# A nanobody against a Leptospira anti-anti-sigma factor

The nanobody covered a largely helical surface of its target, a putative anti-anti-sigma regulatory factor from Leptospira. Leucine and isoleucine side chains gave this face a hydrophobic middle, with polar and charged residues around it.

Target sequence: MNPKVFRLDSVDLNVRIKMVTELTTEKSYLIESNRLDLYSAQGLEEEMTKLFQKGMSVIYIDFSNVEEVSSAVLGLFLYKKVMFQKQGVRLFLINVKPQIQKILKILHLSGHLLP

Starting binder sequence: QVQLVESGGGLVQPGGSLRLSCAASGFTSIFDMINWVRQPPGKGLEWVSGIFGFFGFKTYADSVEGRFTIIRDNDKKMVYLQMTSLKTEDTAVYYCAREADFFFLHDDDDLEVEGQGTQVTVSS

This is the structural model for those sequences.
């Protein structure tokens, strides 16, 4: 079967995509890096933009590998959270290590970024 | 290198208003958070409010929410803290700071600030 036939975004495909995406409405993205700083923020923003698909309800960013994160990258996640919320999609950080949780608490970001 | 200079402090009566200014020079990341932090007499540093430079997302400590407004003017490279309904417990030296230095501390509970700050005194 030719995959290109399934990629044609006709009016009918929009309806089908909505039904399939409702069955798979949550997606996790694992951060592979230990350190997230300003250098990685631009590349990460592009990857997060690609995560959005119509019909999604929740995106999880898995921080299990992340030891250090800059305020610039936290700002990126807050920016993407706002942009996804406008599309009806919630964004959360999960498996956040304790030292990063403390930073989020001090800055009053826990309620915005954690489930 | 970014340098931040605070100004606008003074003596006000309870219920009064005051606007603090934070002048930024040098390069700032469009994602950097600029914060107001204060040190009440005889106490440690206390985070007050923050704003991200890119999209203006604002956060406030519970003790000031509804009374203080953080404002950014990108054209003038200024961040302000508009304070209203001031209380005696708002008396402190106020600092503005980038949050980026937190990522170098192994004890994440500690806040660090640079500069002289600006004194706010709320008293009858």
């Amino acid at each position: 079967m030719n995959p290109k036939v399934f990629r044609l975004d006709s009016v009918d495909l929009n309806v089908r995509i909505k039904m399939v995406t409702e069955l798979t409405t949550e997606k996790s993205y694992l951060i592979e890096s230990n350190r997230l700083d300003l250098y990685s923020a631009q590349g990460l923003e592009e990857e997060m933009t690609k995560l959005f698909q119509k019909g999604m309800s929740v995106i999880y960013i898995d921080f299990s590998n992340v030891e250090e994160v800059s305020s610039a990258v936290l700002g990126l996640f807050l920016y993407k959270k706002v942009m996804f919320q406008k599309q009806g999609v919630r964004l959360f950080l999960i498996n956040v290590k304790p030292q990063i949780q403390k930073i989020l608490k001090i800055l009053h970001l826990s309620g915005h970024l954690l489930p | 290198q970014v340098q931040l200079v605070e100004s606008g402090g003074g003596l006000v009566q309870p219920g009064g208003s005051l606007r603090l200014s934070c002048a930024a020079s040098g390069f700032t990341s469009i994602f950097d958070m600029i914060n107001w932090v204060r040190q009440p007499p005889g106490k440690g540093l206390e985070w007050v409010s923050g704003i991200f430079g890119f999209f203006g997302f604002k956060t406030y400590a519970d003790s000031v929410e509804g009374r203080f407004t953080i404002i950014r003017d990108n054209d003038k490279k200024m961040v302000y803290l508009q304070m209203t309904s001031l209380k005696t417990e708002d008396t402190a030296v106020y600092y503005c700071a980038r949050e980026a230095d937190f990522f170098f501390l192994h004890d994440d509970d500690d806040l660090e600030v640079e500069g002289q700050g600006t004194q706010v005194t709320v008293s009858s």

All structures and binding effects described here were computed, and none was measured. Numbering is sequential along each chain and follows no antibody scheme. Each candidate was made from the best design so far, the incumbent, and compared with it.

## 1. F103V

The first change put valine in place of binder Phe103, which rested against target Ile103. The candidate ranked about the same, and the starting design remained the incumbent. Val103 lay against target Ser70 instead, while binder Phe55 reached target Gly75 and binder Glu99 gained a hydrogen bond to target Ser71. The gains may have offset the lost contact.

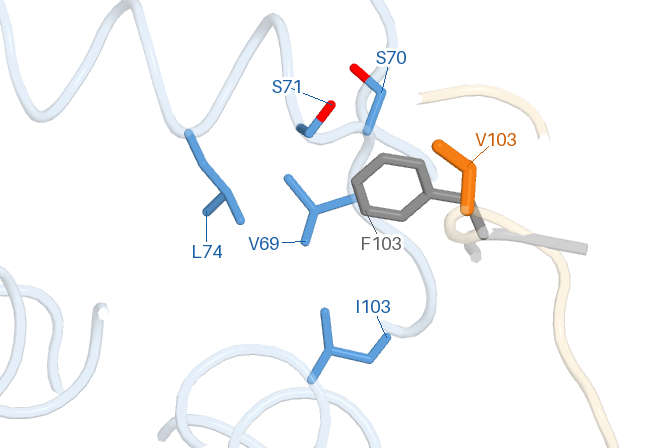
F103V, with the old side chain gray, the new one orange, and target residues including Ser70 and Ile103 blue. These views use one predicted model apiece and draw its polar contacts as dashes; the text follows the consensus of the predictions, so the two can differ.

## 2. F57T

Binder Phe57, lying against target Leu78, Leu109 and His112, became threonine. The modelled interaction got weaker, and the binder could not be placed reliably. A short, polar side chain probably could not cover this mostly hydrophobic patch.

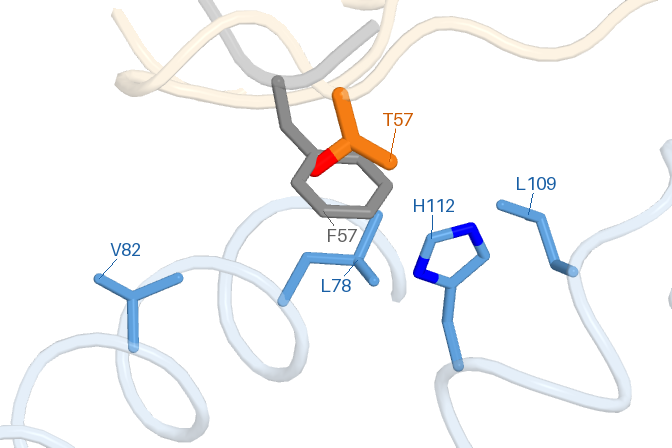
F57T beside target Leu78, Val82, Leu109 and His112.

## 3. S29L

Leucine replaced binder Ser29, which only grazed target Leu38. This candidate ranked worse and had no dependable pose. So slight an original contact does not explain the loss.

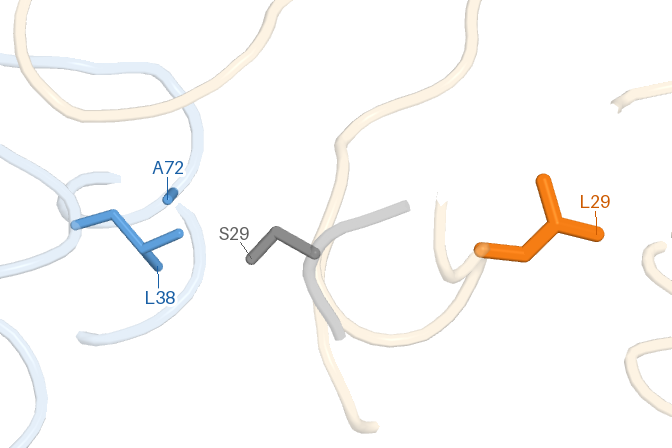
S29L laid onto the earlier design's pose, near target Leu38 and Ala72.

## 4. F31I, T59Q, A100Y and F103L

Four binder residues changed together. Phe31 had touched target Ala72 and Leu76, Thr59 had hydrogen-bonded to the backbone of target Leu107, Ala100 had brushed target Ser71, and Phe103 had met target Ile103. The combination ranked worse. Its placement was uncertain, and the loss cannot be assigned to any one change.

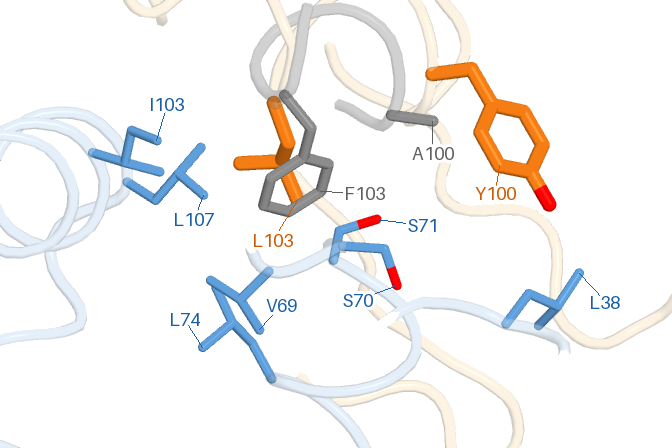
F103L and A100Y, with target residues including Ser71, Ile103 and Leu107.

## 5. T59Y

Binder Thr59, the hydrogen-bond partner of the target's Leu107 backbone, was changed to tyrosine. The result was a weaker modelled interaction, with no trustworthy pose. Tyrosine carries its hydroxyl much farther from the main chain, so it may have been unable to keep that bond.

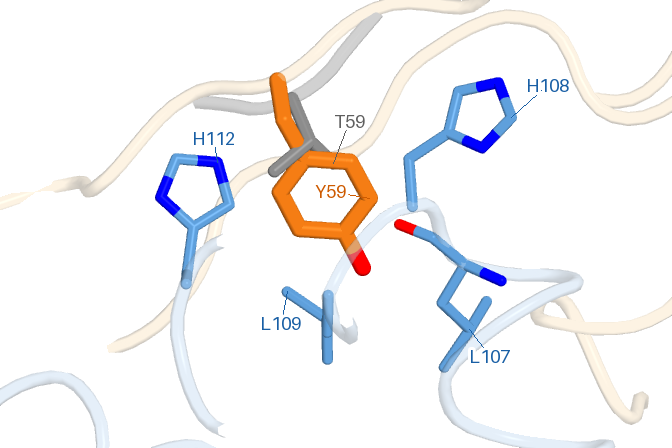
T59Y superposed on the earlier design's pose, beside target Leu107, His108, Leu109 and His112.

## 6. M33L

Binder Met33, which leaned on target Leu107, became leucine. The candidate ranked worse, and its position on the target was unresolved. Both residues are hydrophobic, which suggests that methionine's reach or its flexible, unbranched shape mattered.

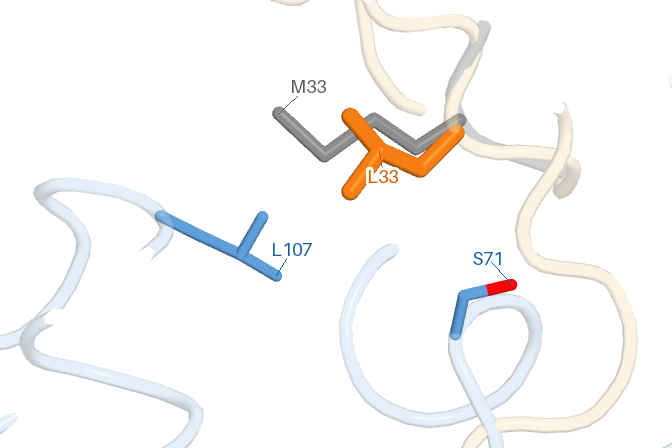
M33L laid onto the earlier design's pose, with target Ser71 and Leu107.

## 7. F55K

Lysine replaced binder Phe55, whose ring lay against target Leu78 and Tyr79. The modelled interaction got stronger, and this candidate became the incumbent.

Lys55 made no persistent contact with the target. Elsewhere, binder Phe31 gained target Gly75 and Tyr79, binder Phe54 also reached Gly75, and binder Phe52 lost target Leu74. Removing one ring from a crowded aromatic cluster may have let the others settle better on the helix.

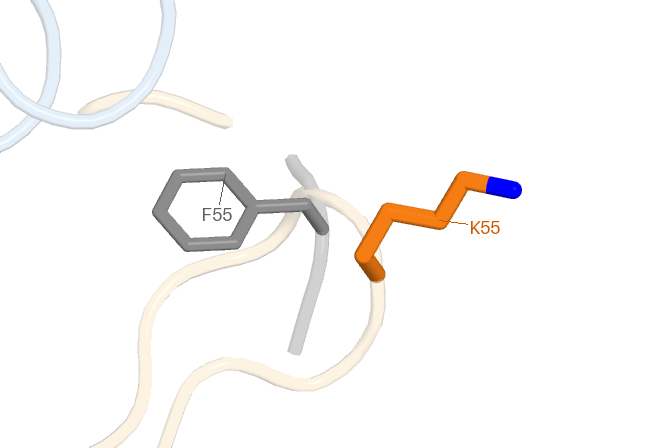
F55K, with the old binder laid onto the new pose and no target residue close enough to draw.

## 8. F31Y, F102G, F103V and D109L

In the new incumbent, binder Phe31 covered target Ala72, Gly75, Leu76 and Tyr79, and binder Phe103 now touched target Leu107. Binder Phe102 and Asp109 had no lasting target contacts. With all four changed, the candidate ranked better and was carried forward.

Tyr31 kept the old ring's partners and added packing and a hydrogen bond with target Glu45. Gly102 skimmed target Asp37, Leu38 and Ser70, while Val103 nestled against target loop residues Arg35, Asp37, Glu68, Val69 and Ser70. The binder's new Leu109 met target Ile106 and Leu107, a natural hydrophobic match.

Hydrogen bonds also appeared from the binder's backbone: Met33 to target Ser71, Asp101 to target Arg35, and Phe104 to the backbone of target Val69. Binder His106 lost target Glu68. Smaller residues at 102 and 103 may have let the binder's loop lie closer, but no change was isolated as the cause.

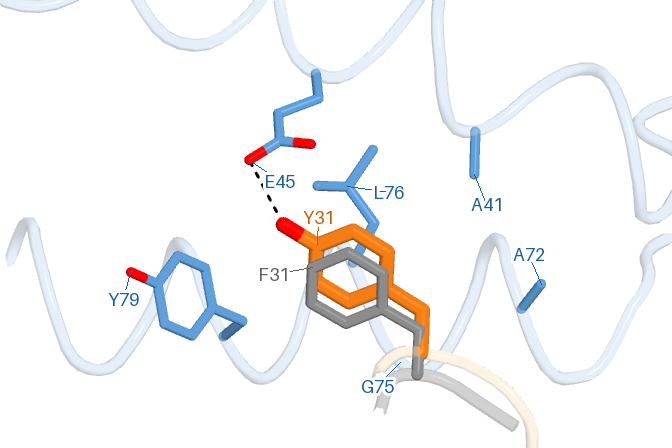
F31Y among target residues including Glu45, Ala72, Leu76 and Tyr79.

## 9. M33Q

Glutamine took the place of binder Met33, which now combined side-chain packing on target Leu107 with a backbone hydrogen bond to target Ser71. The modelled interaction became far weaker, and no reliable pose emerged. Glutamine is similar in length but polar. Taken with M33L, this suggests that the site needed both methionine's shape and its nonpolar character.

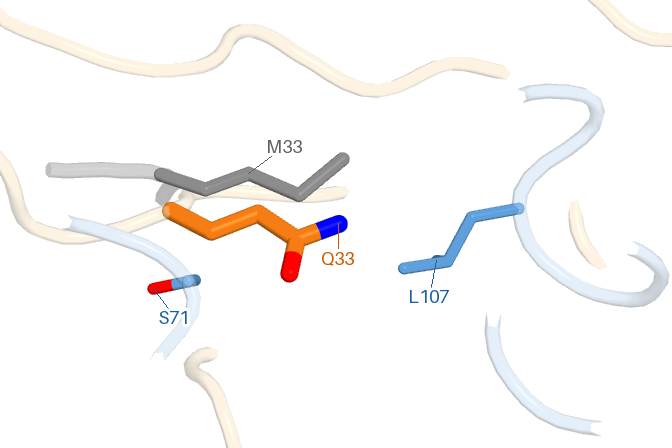
M33Q beside target Ser71 and Leu107.

## 10. F57Q

Binder Phe57, still against target Leu78, Leu109 and His112, was changed to glutamine. This candidate ranked far worse.

Gln57 kept target Leu78 but exchanged the other partners for Tyr79. Binder Tyr31 lost target Ala72 and Glu45, hydrogen bond included, and touched Leu38 instead, while binder Met33 and Phe52 picked up packing with target Ser71. As with threonine, a polar side chain seemed a poor substitute for the ring, and the distant shifts suggest that Phe57 helped seat the whole binder.

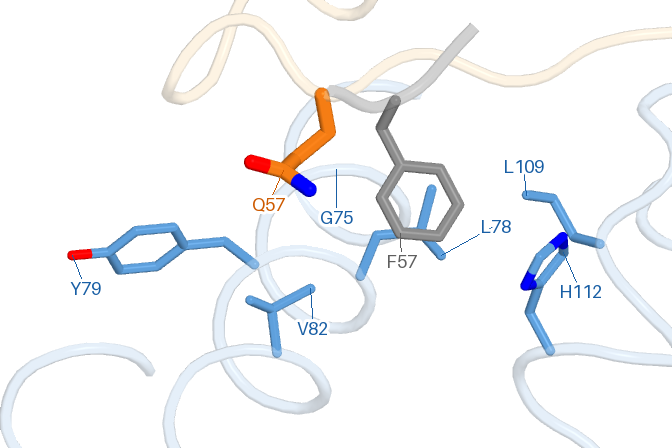
F57Q with target residues including Leu78, Tyr79, Leu109 and His112.

## 11. L105G

Binder Leu105, which made only glancing contact with target Glu68, was cut back to glycine. The candidate ranked better and took over as incumbent. Gly105 lightly brushed target Glu67, Gln99 and Ile103. Binder Phe27 gained target Leu38, and binder Phe104 lost target Ser70. Glycine may have relaxed the loop by shedding little-used bulk, although the contacts offer no clear explanation.

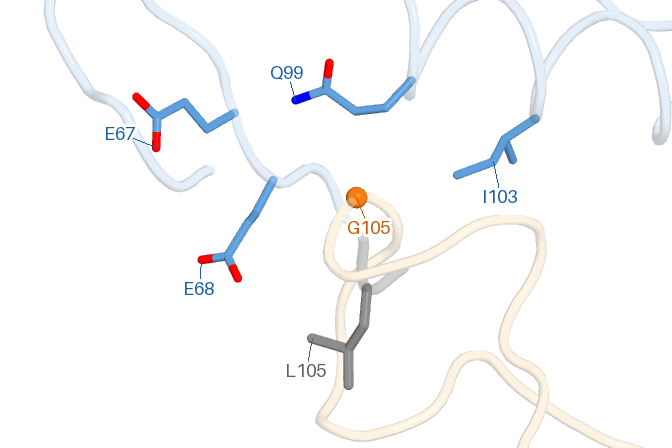
L105G near target Glu67, Glu68, Gln99 and Ile103.

## 12. G102A

This change added a methyl group to binder Gly102, which just reached target Ser70. The modelled interaction got far weaker. Ala102 held no stable target contact. Binder Phe104 gained packing with target Val69 and Ser70, but binder Phe27 left target Leu38, and the backbone bond from binder Met33 to target Ser71 disappeared. The loop may have needed a backbone conformation that glycine adopts more easily.

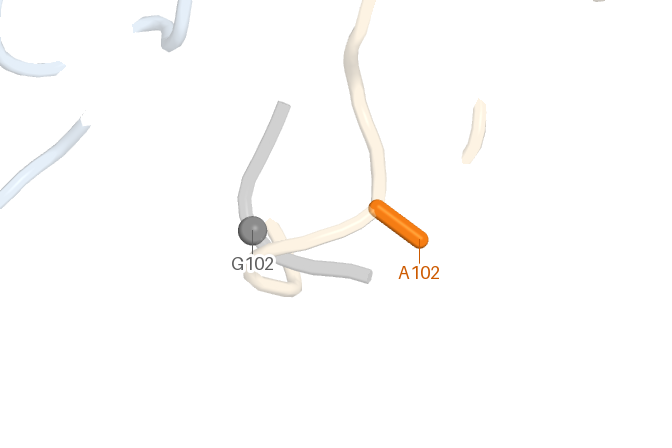
G102A, with no target residue near enough to be shown.

## 13. F104L

Binder Phe104 sat against target Ser71, Leu74, Ile103 and Leu107, with a main-chain hydrogen bond to the backbone of target Val69. With leucine there, the candidate ranked worse. Leu104 preserved all of this and added target Ser70, but binder Val103 lost Ser70 and binder Phe27 lost target Leu38. Leucine probably filled the same site less completely than the ring.

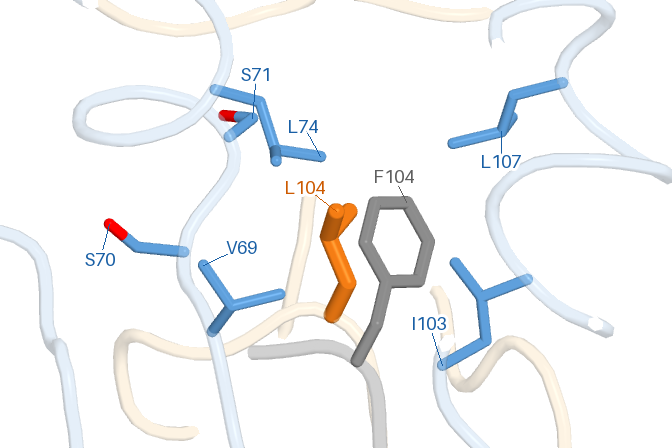
F104L among target residues including Val69, Leu74, Ile103 and Leu107.

## 14. D107G

Glycine replaced binder Asp107, which scarcely touched target Ile103. The ranking was essentially unchanged, so the incumbent kept its aspartate. Gly107 made the same marginal contact, suggesting that this side chain contributed little.

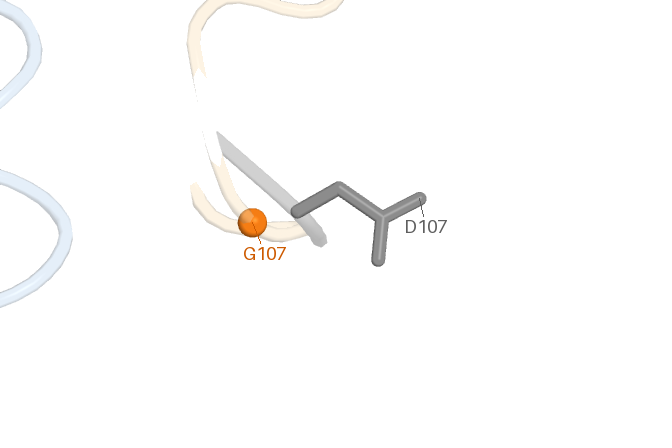
D107G, with no target residue within drawing range.

## 15. D32M, F52Q, V103D and L109Y

Before these changes, binder Asp32 touched target Ala72, and binder Phe52 covered target Ser71, Gly75, Leu78 and Leu109. Binder Val103 lay on the target loops around Asp37 and Glu68, and binder Leu109 met target Ile106 and Leu107. The candidate ranked far worse and could not be positioned with confidence. Losing the ring at 52 and putting aspartate beside acidic target residues are both plausible causes, but neither was tested alone.

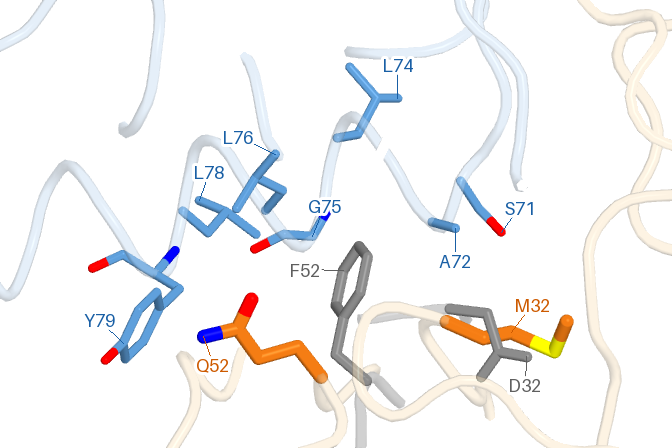
F52Q and D32M, with target residues including Ser71, Ala72, Gly75 and Leu78.

## 16. F104Y

This change added a hydroxyl to binder Phe104, in its site among target Ser71, Leu74, Ile103 and Leu107. The modelled interaction weakened. Tyr104 retained those partners and the backbone bond to target Val69. Binder Phe52 gained target Leu74, while binder Phe54 lost target Gly75 and Leu78. The hydroxyl may have fitted poorly in this mainly nonpolar site and nudged the other rings.

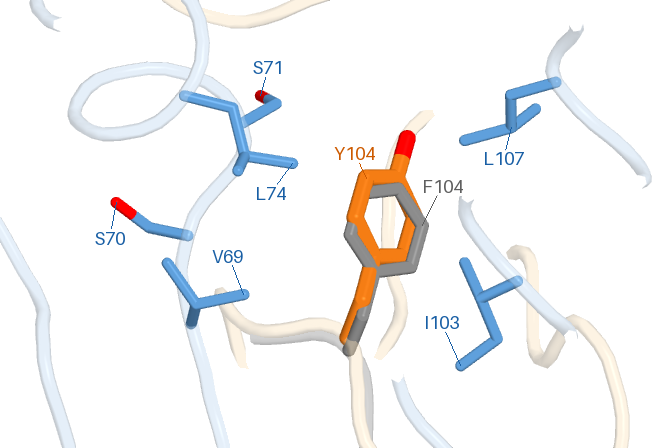
F104Y with target residues including Ser71, Leu74, Ile103 and Leu107.

## 17. D32A, F57Y, V103A and D108R

In the incumbent, binder Asp32 touched target Ala72, binder Phe57 covered target Leu78, Leu109 and His112, and binder Val103 spanned the target loops. Binder Asp108 formed a salt bridge with target Lys102. Changing all four made the modelled interaction far weaker.

Ala32 kept its partner, and Tyr57 kept its packing while adding hydrogen bonds to target His112 and the His108 backbone. Ala103, however, held only target Glu68 and Val69, and Arg108 lost the salt bridge, merely grazing target Ile103. Binder Phe52, Lys55 and Thr59 gained contacts, while binder Trp47 and Phe54 lost some. The charge reversal and thinner loop packing may have outweighed the new bonds, though the effects cannot be separated.

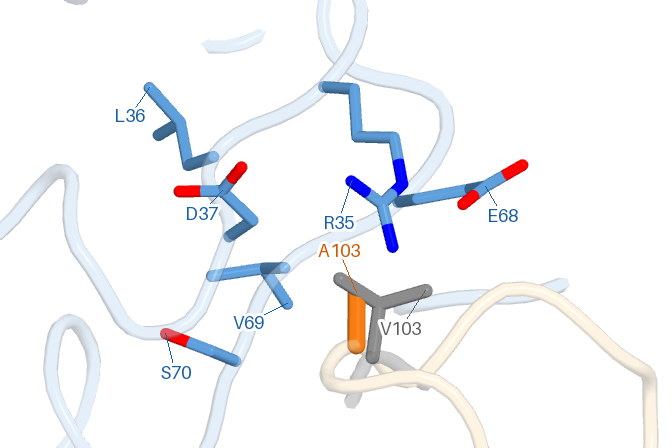
V103A beside target residues including Arg35, Asp37, Glu68 and Val69.

## 18. F104P

Proline replaced binder Phe104, which bonded to the target's Val69 backbone and rested its ring on target Ser71, Leu74, Ile103 and Leu107. The candidate ranked far worse.

Pro104 lost those interactions and moved onto target Arg35, Asp37, Glu68, Val69 and Ser70, while binder Val103 lost Arg35. Binder Phe27 left target Leu38 and binder Met33 lost its bond to target Ser71, though binder Thr59 gained packing with target Leu107. Proline lacks both an aromatic ring and a backbone NH, which probably explains why it fared worse than leucine or tyrosine.

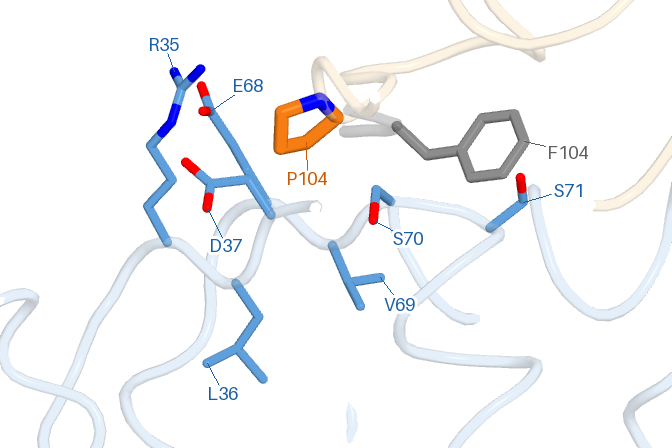
F104P with target residues including Arg35, Asp37, Val69 and Ser70.

## The final design

The best design was candidate 11, carrying F31Y, F55K, F102G, F103V, L105G and D109L. It ranked far better than the start, and its interface was predicted with confidence.

Final binder sequence: QVQLVESGGGLVQPGGSLRLSCAASGFTSIYDMINWVRQPPGKGLEWVSGIFGFKGFKTYADSVEGRFTIIRDNDKKMVYLQMTSLKTEDTAVYYCAREADGVFGHDDLDLEVEGQGTQVTVSS

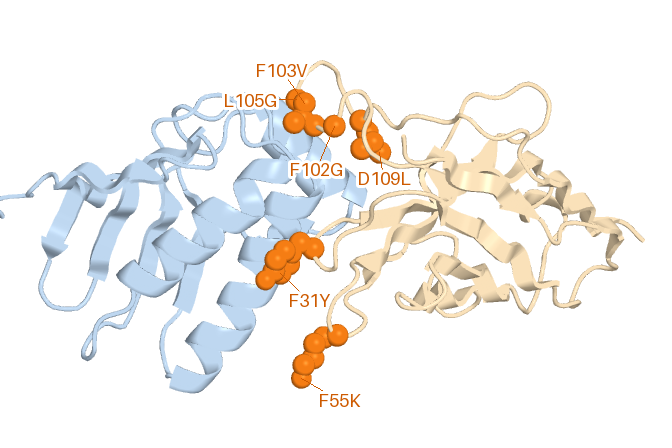
The final complex, with the target pale blue, the binder pale orange, and side chains that differ from the start as orange spheres.

## What this target wants from a binder

The predictions favor hydrophobic cover over the target's helices. Binder Tyr31, Phe52, Phe54 and Phe57 lined the helix running through target Gly75 and Leu78, while binder Met33, Trp47, Phe104 and Leu109 surrounded target Leu107. Single changes gave the clearest support to methionine at 33 and phenylalanine at 57 and 104. More aromatic bulk did not always help, since lysine ranked above phenylalanine at 55.

Against the target's loops, the predictions favor a slim binder loop, with glycine at 102 and 105 and a backbone at 104 free to bond with target Val69. Binder Val103 fitted there, although it was favored only as part of a group. Polar links completed the modelled interface, joining binder Tyr31, Thr59, Glu99 and Asp108 to target Glu45, the Leu107 backbone, Ser71 and Lys102, respectively.

The binder changes to avoid, on these predictions, are leucine at 29, leucine or glutamine at 33, threonine or glutamine at 57, tyrosine at 59, alanine at 102, and leucine, tyrosine or proline at 104. Glutamine at 52, aspartate at 103 and arginine at 108 are also suspect, but were seen only alongside other changes.